# Fitting a minibinder to a transposase zinc-ribbon protein

How can a binder cover a greasy patch while also satisfying the charges around it? That is the problem posed by this site on a transposase zinc-ribbon domain-containing protein from Desulfovibrionaceae, where hydrophobic side chains lie between an acidic cluster and an arginine. All structures and binding effects described here are computed, and none has been measured.

The target sequence: MAFYFAPREARTTLSCPECGAPLDIRRTCHEAYMQCSSCRRTFKLNQFISRMDDVMEEFLERLYADRV

The starting minibinder, 88 residues long: SNVNLSHWTEEELQIVLYLIRRRAIRYGEEGLARRADILLRRLDRLYAREGSKAFRRDRRRLVREIERFIEIAEEILDRAEERQRAQQ

The binder meets the site mainly through its first helix. Each mutant is made from, and compared with, the best design so far.

1. What does L19→A + R22→P do? Predicted affinity falls sharply. In the starting helix, L19 rests against target M52, E57, L60 and E61, while R22 forms salt bridges with target D54 and E57 and hydrogen-bonds to the M52 backbone. The mutant cannot be placed reliably. Lost bulk, lost charge and proline's tendency to break helices could all contribute.

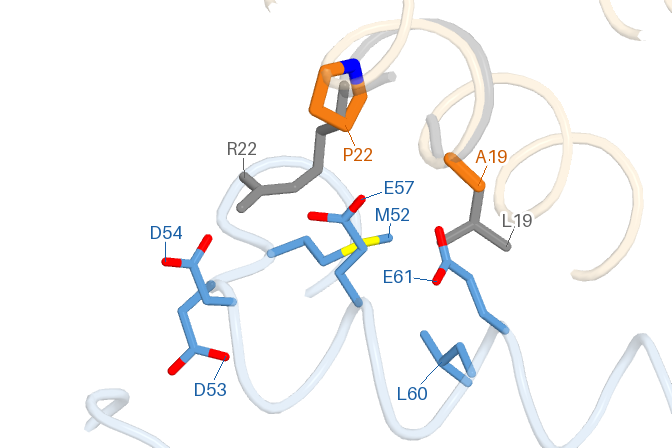
L19→A + R22→P laid onto the earlier pose near target M52, D54, E57 and L60, with old side chains gray, new ones orange and target residues blue. Here and below, any dashes link polar atoms that lie close in one sampled model; some don't hold up in repeat predictions, and the text doesn't count them.

2. How does E11→R + R22→V fare? It scores far below the start. Binder E11, early in the first helix, originally hydrogen-bonds to the backbone of target L45 and N46. No dependable pose emerges for the mutant, and although valine cannot make arginine's salt bridges, either edit could be responsible.

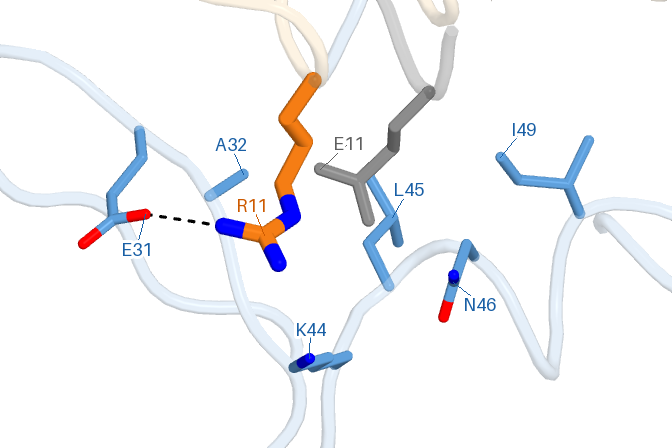
E11→R near target K44, L45, N46 and I49.

3. What about R22→E alone? Predicted binding is greatly reduced, and the binder's placement becomes uncertain. The edit puts a negative charge where arginine pairs with target D54 and E57, plausibly turning attraction into repulsion.

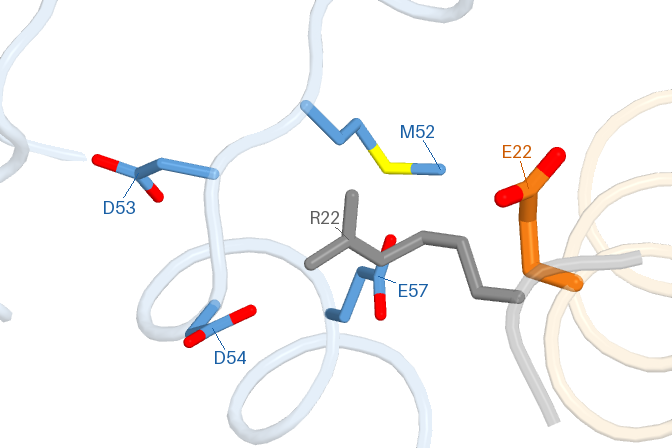
R22→E with target M52, D53, D54 and E57.

4. Does an aromatic ring suit the position, with R22→W? This is computed to be strongly unfavorable, with no trustworthy pose. Tryptophan is large but uncharged, which suggests that bulk cannot stand in for arginine's polar bonds to the acidic cluster.

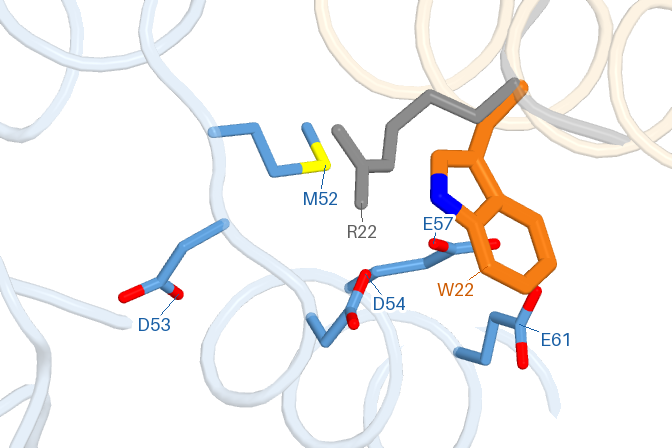
R22→W laid onto the earlier pose beside target M52, D54, E57 and E61.

5. What happens with L19→K? Predicted affinity is far lower, and the model cannot settle on a complex. Target E57 and E61 might seem to invite a lysine, but the binder's leucine also touches target M52 and L60. Burying a charge against those nonpolar side chains is probably costly.

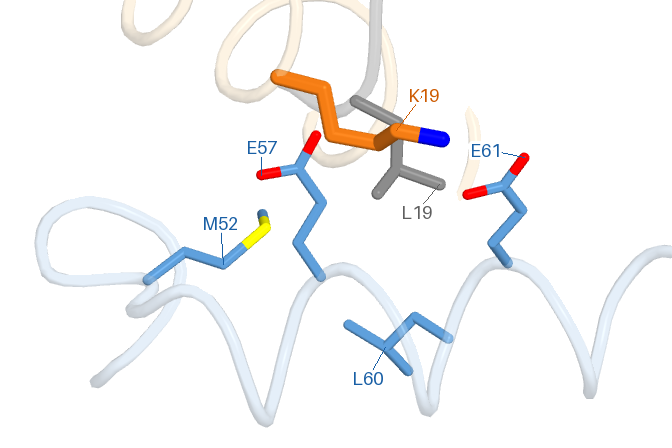
L19→K among target M52, E57, L60 and E61.

6. How does an exchange of isomers, I15→L, turn out? The mutant scores far below the start. Binder I15 sits midway along the first helix, against target L45, I49, L60 and Y64. Leucine is similarly greasy, so shape may matter, but there is no reliable pose to show how.

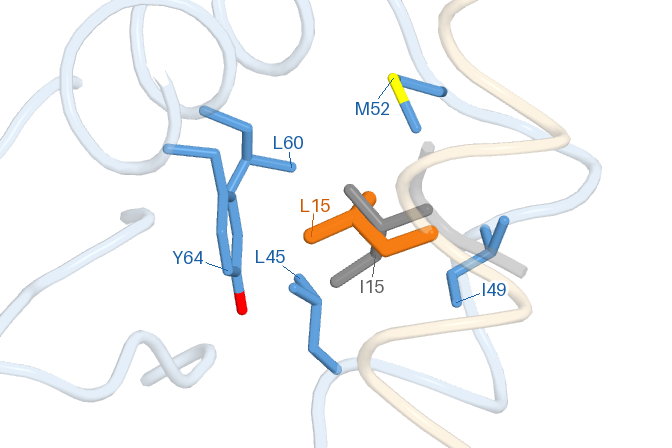
I15→L facing target L45, I49, L60 and Y64.

7. What comes of E12→D + I15→Y? Predicted affinity falls steeply. Binder E12, also in the first helix, lies against target Y64 and forms a salt bridge with R67. The mutant's contacts are uncertain. Tyrosine may crowd the hydrophobic patch, though its effect cannot be separated from that of the shorter acid.

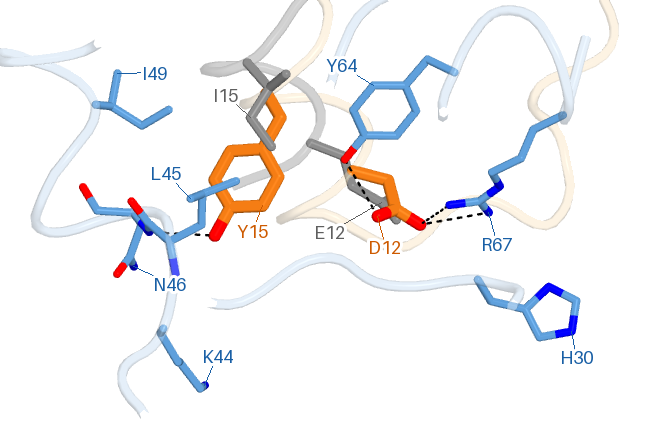
E12→D + I15→Y near target L45, I49, Y64 and R67.

8. What is the effect of E11→T? Predicted binding is improved, making this the best design so far. Threonine gives up glutamate's hydrogen bonds to the backbone of target L45 and N46 and simply rests against N46. A small neutral residue may cost less to strip of water beside this loop and helix junction.

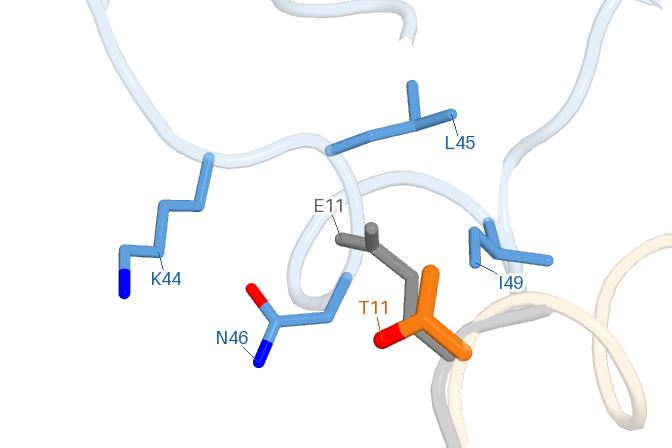
E11→T beside target K44, L45, N46 and I49.

9. With T11 in place, how does E12→D + I15→M do? Predicted affinity rises, and both edits are carried forward. D12 keeps the salt bridge to target R67, and M15 retains target I49 and L60 while leaving L45. Both lose target Y64, which binder V16 now touches. Neither edit can be credited alone, but aspartate is evidently tolerated here, casting suspicion on the tyrosine in mutant 7.

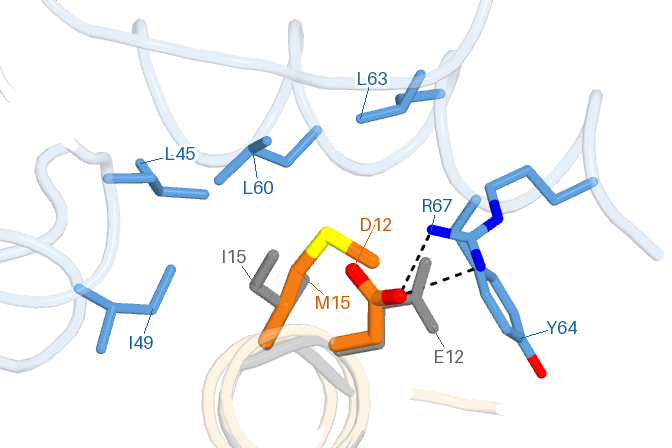
E12→D + I15→M with target I49, L60, Y64 and R67.

10. What if glutamate returns, through T11→E? The reversal is computed to be strongly unfavorable. In the best design so far, T11 nestles against target L45 and N46, whereas the mutant has no clear docking position. This agrees with mutant 8 in favoring threonine over the longer, charged side chain.

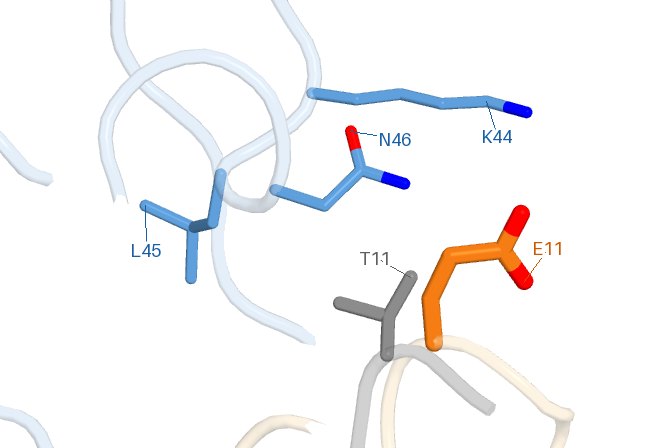
T11→E next to target K44, L45 and N46.

11. Where does V3→Y + R22→H land? It scores far below the best design so far and yields no convincing complex. V3, in a binder loop, only grazes target Y64. Histidine is shorter than arginine and mostly neutral, so lost salt bridges to target D54 and E57 are the likelier cause, though the edits are not tested separately.

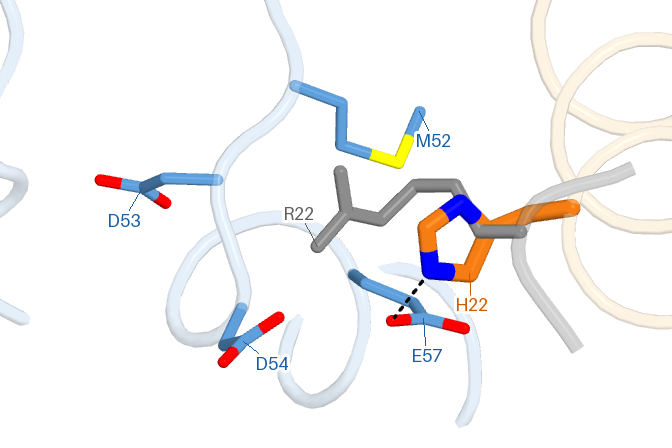
R22→H near target M52, D53, D54 and E57.

12. What follows from R26→H + E74→Q? Predicted binding is greatly reduced, and the pose is unresolved. Beforehand, R26 in the binder's first helix pairs with target E57, and E74 in its third helix hydrogen-bonds to target Y64. Weakening either link could account for the result.

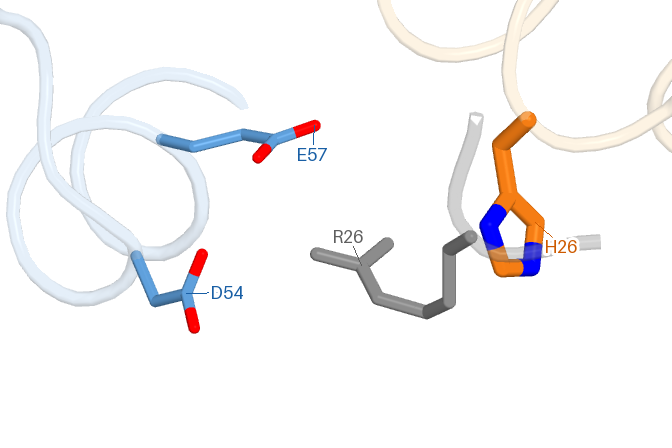
R26→H opposite target D54 and E57.

13. How does D12→F compare? Predicted affinity is lower, so D12 stays. Phenylalanine lies against target L63 and R67 but cannot keep the salt bridge to R67. The added nonpolar contact apparently does not repay the lost charge pair.

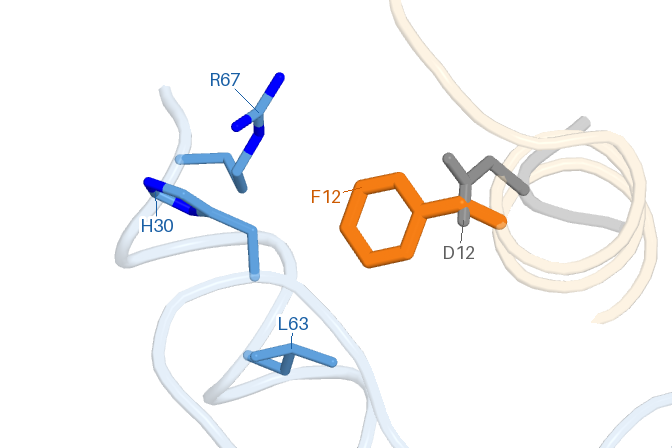
D12→F with target H30, L63 and R67.

14. What does M15→V + E75→A bring? Predicted affinity is higher, and both edits are kept. V15 holds on to target I49 and L60 and adds Y64. Binder D12 now touches and hydrogen-bonds to that tyrosine, while binder V16 loses contact with it. Position 75, in the third helix, has no lasting target contact before or after. Compact valine may seat the helix better, but an indirect contribution from alanine remains possible.

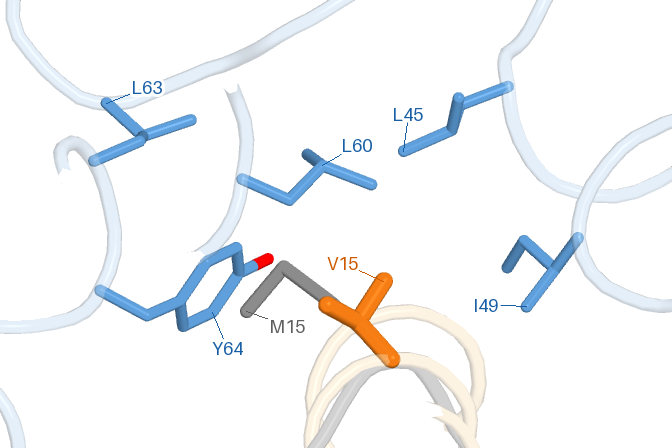
M15→V among target L45, I49, L60 and Y64.

15. What does a smaller ring do, with W8→F? The edit is computed to be favorable and joins the best design so far. From its binder loop, phenylalanine meets target Y64, R67 and V68, just as tryptophan does. Elsewhere, binder V16 regains target Y64 and binder T11 eases away from target L45. The smaller ring may let the interface settle differently, though the contacts offer no clear explanation.

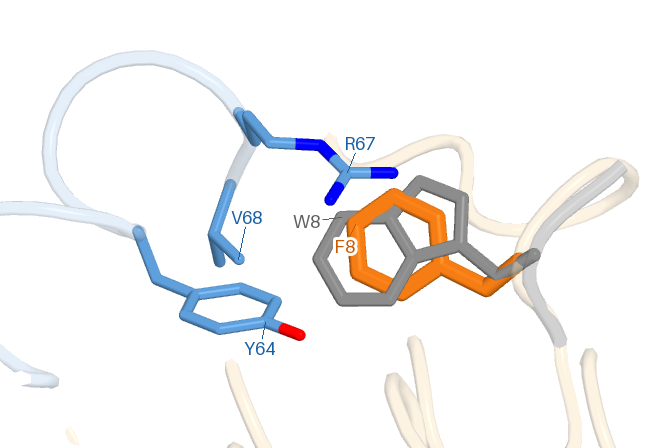
W8→F against target Y64, R67 and V68.

16. How does this design respond to R22→P alone? Predicted affinity falls a long way. Proline touches only target E57, without arginine's salt bridges or backbone hydrogen bond. Binder L19 also loses target M52, and binder R26 loses its bridge to target E57, suggesting that the disturbance spreads along the helix.

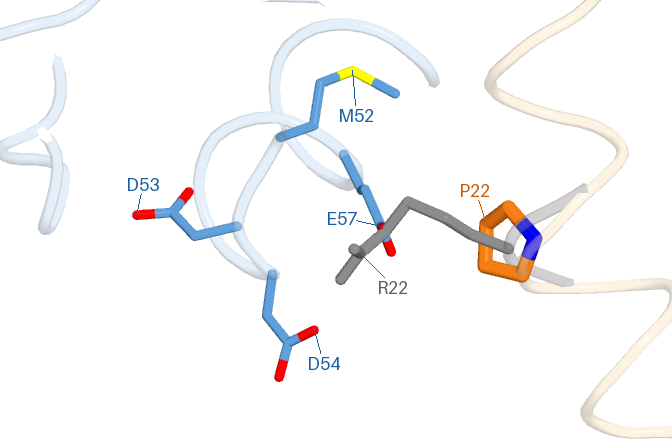
R22→P beside target M52, D53, D54 and E57.

17. What results from T11→S + R22→W? It scores far below the best design so far. T11 only brushes target L45, N46 and I49, and serine makes no consistent contact. W22 leans on target M52 and E57 without arginine's polar bonds. Binder V15, L19 and R26 also lose their respective links to target I49, E61 and E57. Mutant 4 points to tryptophan as the probable cause, leaving serine's effect unknown.

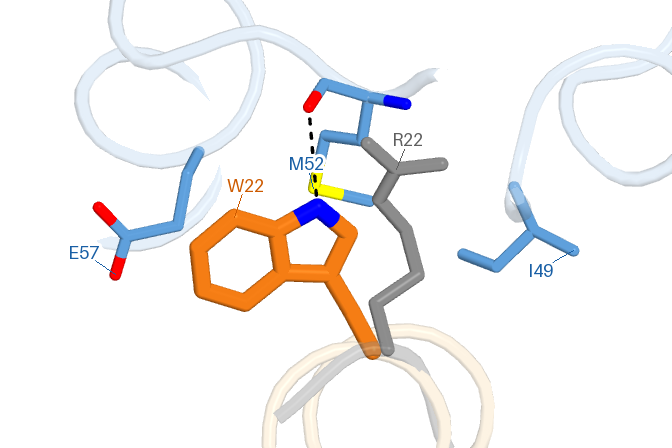
R22→W near target I49, M52 and E57, with the old binder laid onto the new pose.

The best design overall is mutant 15, which differs from the start by W8→F + E11→T + E12→D + I15→V + E75→A. Its predicted affinity is far higher than the start's, and its interface is modelled with confidence.

Its sequence: SNVNLSHFTETDLQVVLYLIRRRAIRYGEEGLARRADILLRRLDRLYAREGSKAFRRDRRRLVREIERFIEIAEAILDRAEERQRAQQ

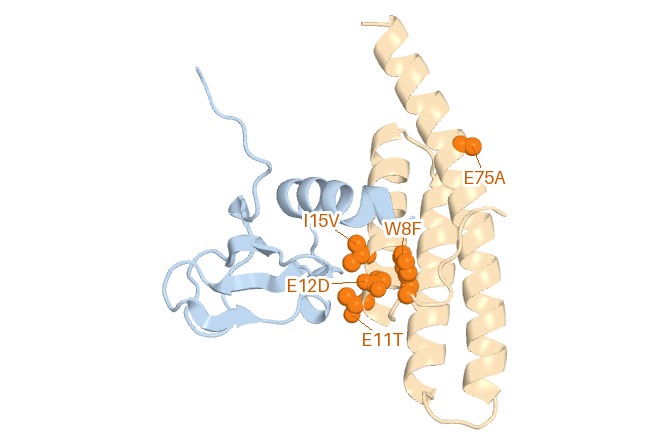
The final complex, with the target pale blue, the binder pale orange and side chains that differ from the start as orange spheres.

The predictions favor a helix with a nonpolar middle and matching charges on either side. Binder R22 and R26 engage the target's acidic cluster at D54 and E57, while binder D12 pairs with target R67 and hydrogen-bonds to Y64. Between them, binder V15, V16, Y18 and L19 cover the surface formed by target I49, M52, L60 and Y64. At the edges, the predictions prefer phenylalanine to tryptophan at binder position 8, and threonine to glutamate at 11.

They argue most consistently against replacing binder R22, since every mutant lacking it scores far below its parent. They also disfavor lysine at 19, phenylalanine at 12 and changing R26 and E74 together. At binder position 15, hydrophobicity alone is not enough: valine and methionine appear in favored designs, while leucine, and probably tyrosine, are best avoided.